# A minibinder for orotidine 5'-phosphate decarboxylase

This site on an actinomycete orotidine 5'-phosphate decarboxylase posed a mixed chemical problem: a binder had to cover nonpolar helical surface while accommodating the acidic side chains and loops around it. All structures and binding outcomes here were computed, and none was measured experimentally.

Target sequence: MERAGRQEEARGKRYAWGDQKDGMEPASQIIIALDCDNRATAQNIVDQLGDECRFYKVGLELLTAAGPEFVEHLVARGKEVFLDLKLFEIPNSVAGAVHAAGALGVSLVTVHSMGGTGIMAAAVDAARDFPELRVLALTVVTSMTDSDLADIGLGVSTESQVLRLAGLAKRAGCHGVIASPQEVSALRGLLGGDALIVTPGVALPGDSPGEHTRPGTPRAAIAAGASHVVVGRTVTRAMDPASAFRSVRDNLQPQ

Starting binder, 89 residues: MSEKEKDKRLDAFAFLLIAIFDANVAEAIENGGKNKKKYEKRFKKLIKVIKDFIKETAKDERFEDHQLILKAMIKELEKLLERIEASES

The binder met the site with two helices. Each variant was compared with the working design, the best so far.

## L16F + E30D + K45V

Binder Leu16 touched target Pro68 and Leu104, Lys45 paired with target Asp37, and Glu30 had no steady partner. The predicted binding verdict was strongly unfavorable. No reliable complex emerged; crowding at position 16 or the lost charge pair may have contributed.

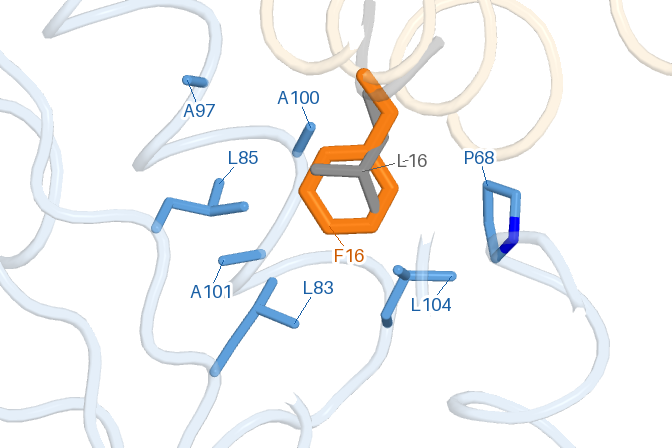
L16F near target Pro68, Ala100 and Leu104, with the old side chain gray, the new one orange and target residues blue. Each close-up shows one of several predicted models, with close polar atoms joined by dashes; the text goes by what most predictions agree on, which may be fewer bonds.

## D22N + A23T + A26R

Binder Asp22 lay against target Glu89, Ala23 touched target Leu60, and Ala26 had no steady contact. Predicted binding was enhanced, and this became the working design. Asn22 removed a like-charge pairing, and Thr23 hydrogen-bonded to the target's Leu85 backbone. Arg26 reached the target loop, bonding to the Lys86 backbone, touching Phe88 and forming a salt bridge with Glu89. Together they probably complemented that loop better.

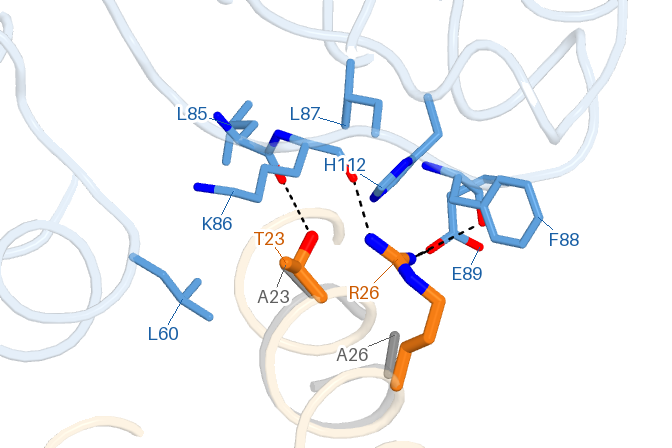
A26R and A23T beside target Leu60 and Leu85 through Glu89.

## R9E + F15L + K45E + V49L

Binder Arg9 and Lys45 formed salt bridges with target Glu72 and Asp37, Phe15 touched target Gly96, and Val49 grazed the surface. Modelled binding stayed put, as did the working design. Both bridges disappeared, but binder Lys41 took over Asp37, while Leu15 added target Ala100 and Leu49 settled against target Thr64 and Gly67. These gains may have offset the losses.

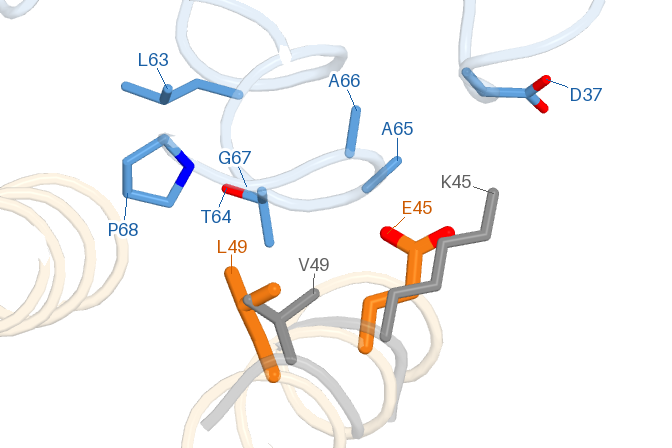
K45E and V49L near target Asp37, Thr64, Ala65 and Gly67.

## N24L + R42M

Binder Asn24 touched target Leu60 and hydrogen-bonded to Thr64; Arg42 lay across both and Glu61. The computed verdict was favorable, and the pair was carried forward. Leu24 and Met42 both touched Leu60, which plausibly preferred nonpolar neighbors. Binder Glu27 also gained a salt bridge with target Lys86, and binder Leu46 a backbone hydrogen bond with Thr64.

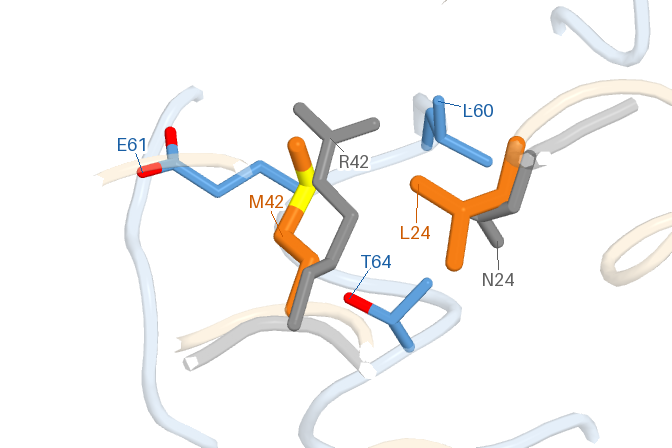
R42M and N24L around target Leu60, Glu61 and Thr64.

## A12V + L17V + A19E

Binder Ala12 rested on target Ala100 and Leu104, Leu17 on Pro68, and Ala19 on Leu85. Predicted binding was greatly diminished, with no dependable placement. Valine favors helices less than alanine or leucine does, and glutamate beside Leu85 may have been hard to hydrate.

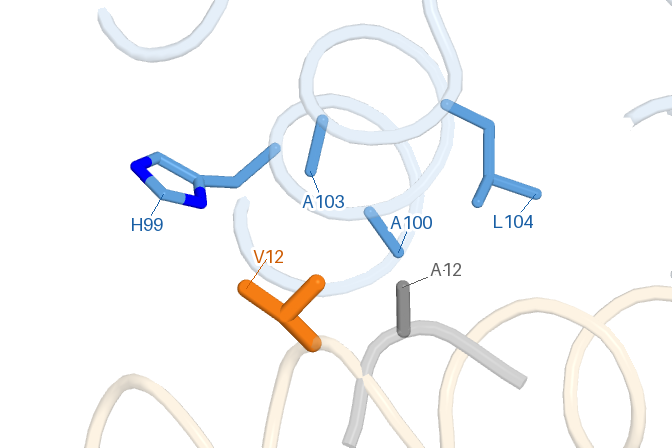
A12V laid onto the earlier design's pose, near target Ala100 and Leu104.

## R9A + K41R

Binder Arg9 paired with target Glu72, and Lys41 with target Asp37. Modelled binding went down sharply. Ala9 only grazed the target, Arg41 switched to target Glu61, and binder Phe13 lost target Glu69, Glu72 and Leu104. Since the variant containing R9E had held level, lost packing seemed a likelier cause than lost charge.

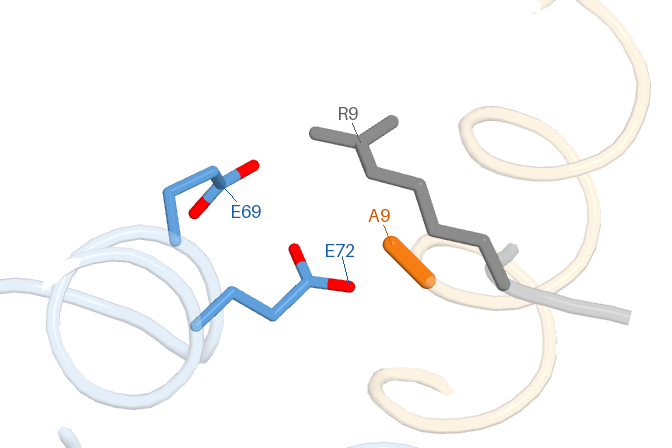
R9A beside target Glu69 and Glu72.

## F15K + L24F + K45L

Binder Phe15 touched target Gly96, Leu24 touched Leu60, and Lys45 bonded to Asp37. The predicted verdict was strongly unfavorable. Lys15 added target Ala100 and Phe24 kept Leu60, but Leu45 offered Asp37 no partner. Binder Phe13 again lost most of its contacts, suggesting that the first helix had shifted.

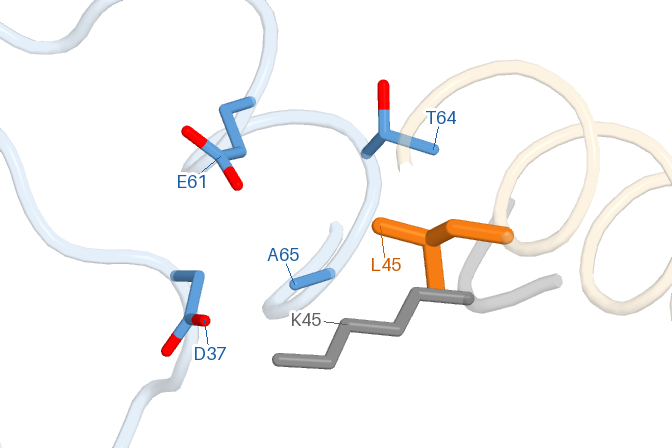
K45L near target Asp37, Thr64 and Ala65.

## L16E + R26M

Binder Leu16 sat among target Pro68, Ala100 and Leu104, while Arg26 held the target's Lys86–Glu89 loop. Computed binding was much diminished, and the binder could not be placed reliably. Glutamate would put charge into a nonpolar patch, and methionine could not reproduce arginine's polar bonds; either might have sufficed.

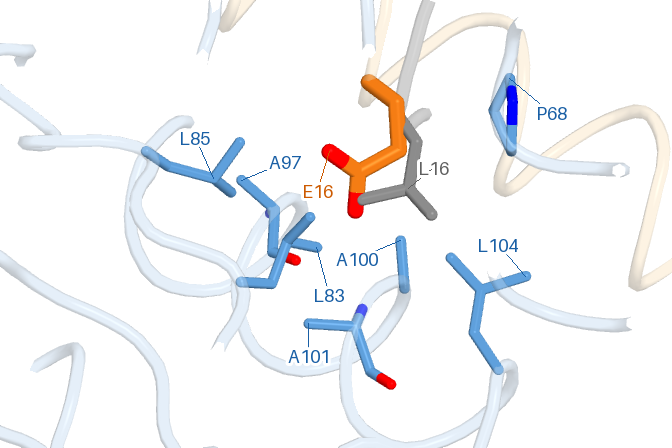
L16E among target Pro68, Leu83, Ala100 and Leu104.

## F15W + L16R + E27L + K41R

Binder Phe15 touched target Gly96, Leu16 occupied the nonpolar patch, and Glu27 and Lys41 paired with target Lys86 and Asp37. Predicted binding dropped steeply, leaving no trustworthy complex. Every replacement of Leu16 had now fared this way, suggesting a need for both its shape and its hydrophobicity, although none was tested alone.

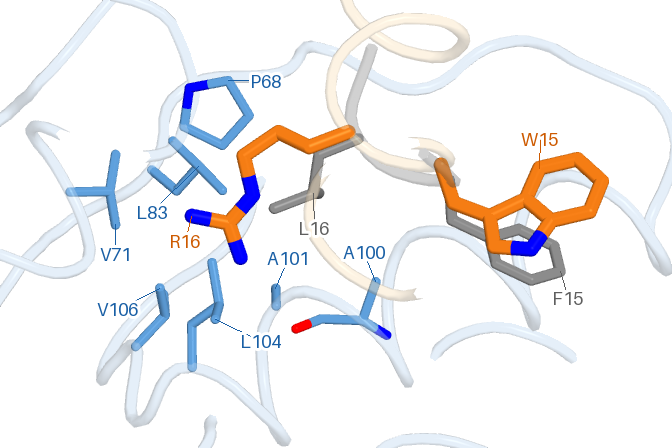
L16R and F15W laid onto the earlier design's pose, near target Pro68, Ala100 and Leu104.

## I20L + M42F + V49I

Binder Ile20 touched target Leu63, Met42 spanned target Leu60, Glu61 and Thr64, and Val49 met target Gly67. The modelled verdict was strongly unfavorable. Leu20 and Ile49 reached Thr64, but Phe42 kept only Glu61. Binder Lys45 lost its salt bridge and Leu46 its backbone bond, so the new shapes may have displaced the second helix.

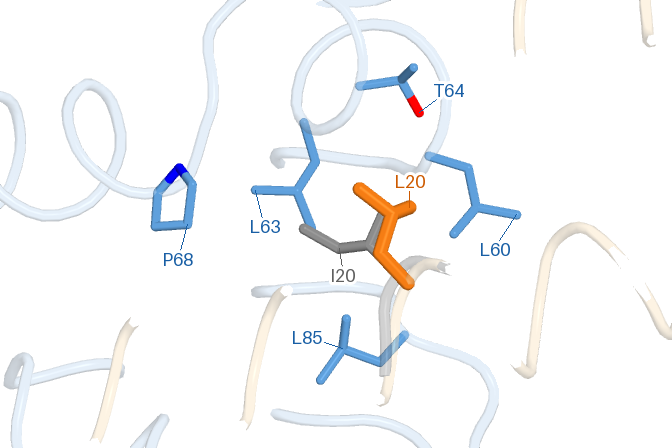
I20L near target Leu60, Leu63 and Thr64.

## F13D + K38R

Binder Phe13 covered target Pro68, Glu69, Glu72 and Leu104; Lys38 had no steady partner. Predicted binding was greatly diminished. Asp13 merely brushed Pro68, as Arg38 did target Glu61, and binder Ala12 and Leu16 lost Leu104. A short acid was probably ill suited to nonpolar surface edged by glutamates.

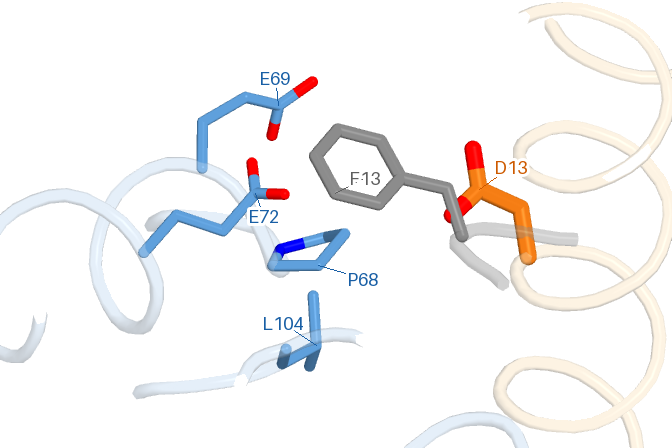
F13D facing target Pro68, Glu69, Glu72 and Leu104.

## F13I + F15T + K41R + L46F

Binder Phe13 covered the target's Pro68 region, Phe15 touched target Gly96, Lys41 paired with target Asp37, and Leu46 met target Thr64. Computed binding went up, giving a new working design. Ile13 kept Pro68, Glu69 and Leu104 on the target, Thr15 met its Ala100, Phe46 retained Thr64, and Arg41 only grazed Asp37. Binder Leu16, Ile20 and Leu24 gained target Ala101, Pro68 and Thr64 respectively, suggesting that the first helix seated more closely.

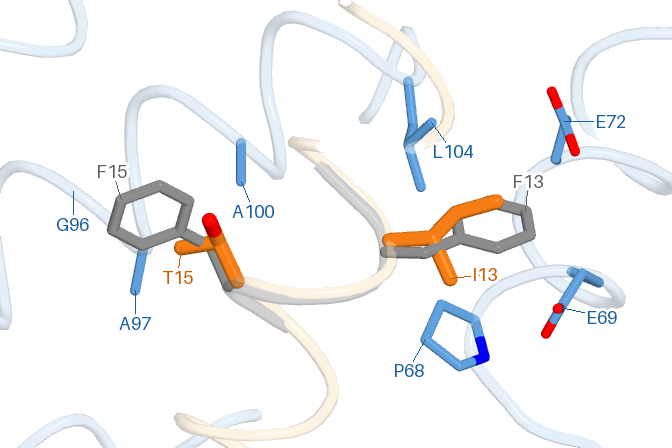
F13I and F15T near target Pro68, Gly96, Ala100 and Leu104.

## L17N + K51Q

Binder Leu17 touched target Pro68, while Lys51 had no steady contact. The predicted verdict was neutral, and the working design stood. Asn17 still met Pro68 and Gln51 remained uninvolved, so position 17 apparently tolerated polarity.

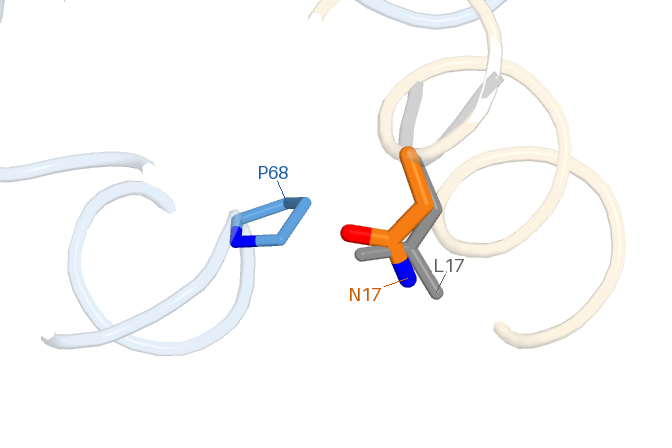
L17N beside target Pro68.

## I20Y + T23E

Binder Ile20 touched target Leu63 and Pro68; Thr23 bonded to the target's Leu85 backbone. Modelled binding was much diminished. Tyr20 touched more residues and Glu23 bonded to the target's Phe88 backbone, but Glu23 also approached the like-charged target Glu89. Binder Arg26 and Glu27 lost their bonds to target Lys86. Bulk and repulsion plausibly disturbed the fit along the loop.

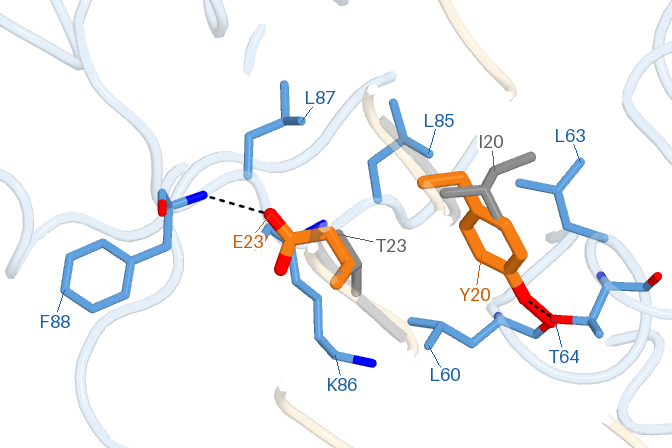
I20Y and T23E near target Leu60, Leu63 and Leu85 through Phe88.

## A12Y + I13F + L24M + F46Y

Binder Ala12 touched target Ala100 and Leu104, Ile13 lay by target Pro68, and Leu24 and Phe46 both met target Thr64. Predicted binding went down. Tyr12 traded Leu104 for target His99 and Ala103, Phe13 regained target Glu72, and Met24 and Tyr46 kept the existing contacts. Binder Leu16 lost target Ala101 and Ile20 lost Pro68, perhaps because the added bulk lifted the first helix.

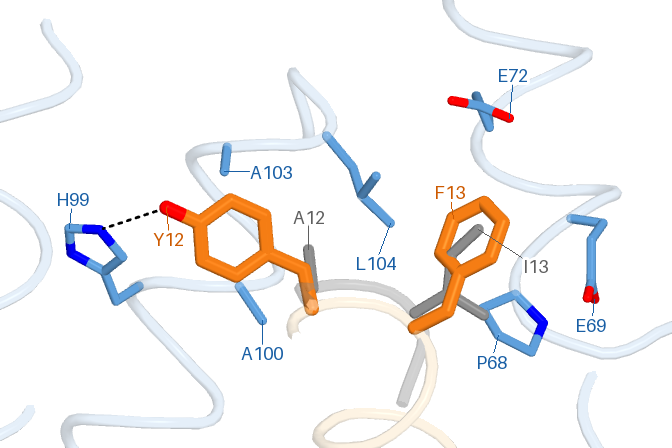
I13F and A12Y near target Pro68, Glu72, His99, Ala103 and Leu104.

## I20V + M42F + F46N

Binder Ile20 touched target Leu63 and Pro68, Met42 touched target Leu60 and Thr64, and Phe46 also met Thr64. The computed verdict was strongly unfavorable, with no reliable binding arrangement. Smaller side chains at 20 and 46, together with a rigid ring at 42, may have spoiled the packing.

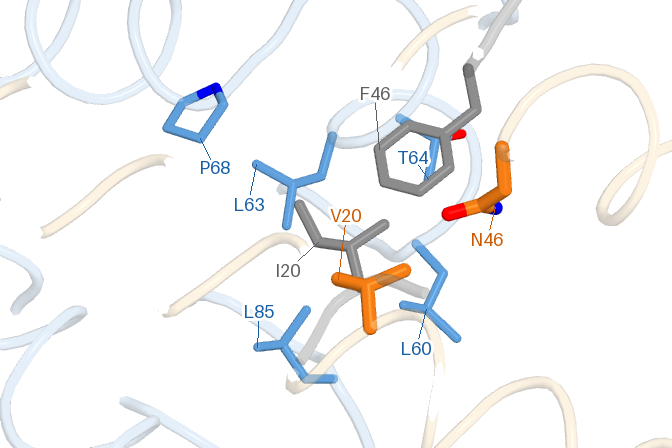
I20V and F46N near target Leu60, Leu63, Thr64 and Pro68.

## The final design

The best design combined D22N + A23T + A26R, N24L + R42M, and F13I + F15T + K41R + L46F. Its interface was modelled with confidence, and its predicted binding was far better than the starting binder's.

Final sequence: MSEKEKDKRLDAIATLLIAIFNTLVREAIENGGKNKKKYERMFKKFIKVIKDFIKETAKDERFEDHQLILKAMIKELEKLLERIEASES

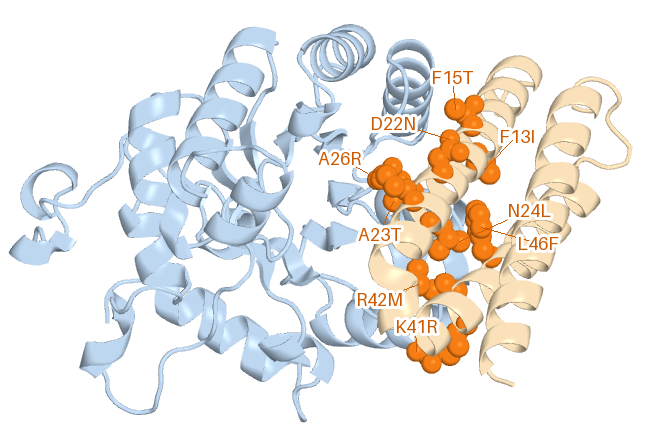
The final complex, with the target pale blue, the binder pale orange and side chains that differ from the start as orange spheres.

## What the target wanted

The predictions favored a closely fitted nonpolar core, though grouped substitutions left individual credit uncertain. Binder Ala12, Ile13, Leu16 and Ile20 covered target Leu63, Pro68, Ala100 and Leu104, with position 12 best kept small and positions 16 and 20 unchanged. Binder Leu24, Met42 and Phe46 supplied hydrophobic cover around target Leu60 and Thr64.

Along the target's Leu85–Glu89 loop, the models favored neutral Asn22, hydrogen-bonding Thr23, long cationic Arg26 and acidic Glu27 on the binder. They also favored a lysine within reach of target Asp37 and a long side chain at binder position 9.

Changes to avoid, by these predictions, included charge at binder position 16, acids at 13, 19 or 23, and aromatic bulk at 12, 16, 20 or 42. Extra contacts did not appear to help when they came at the cost of existing packing and loop bonds.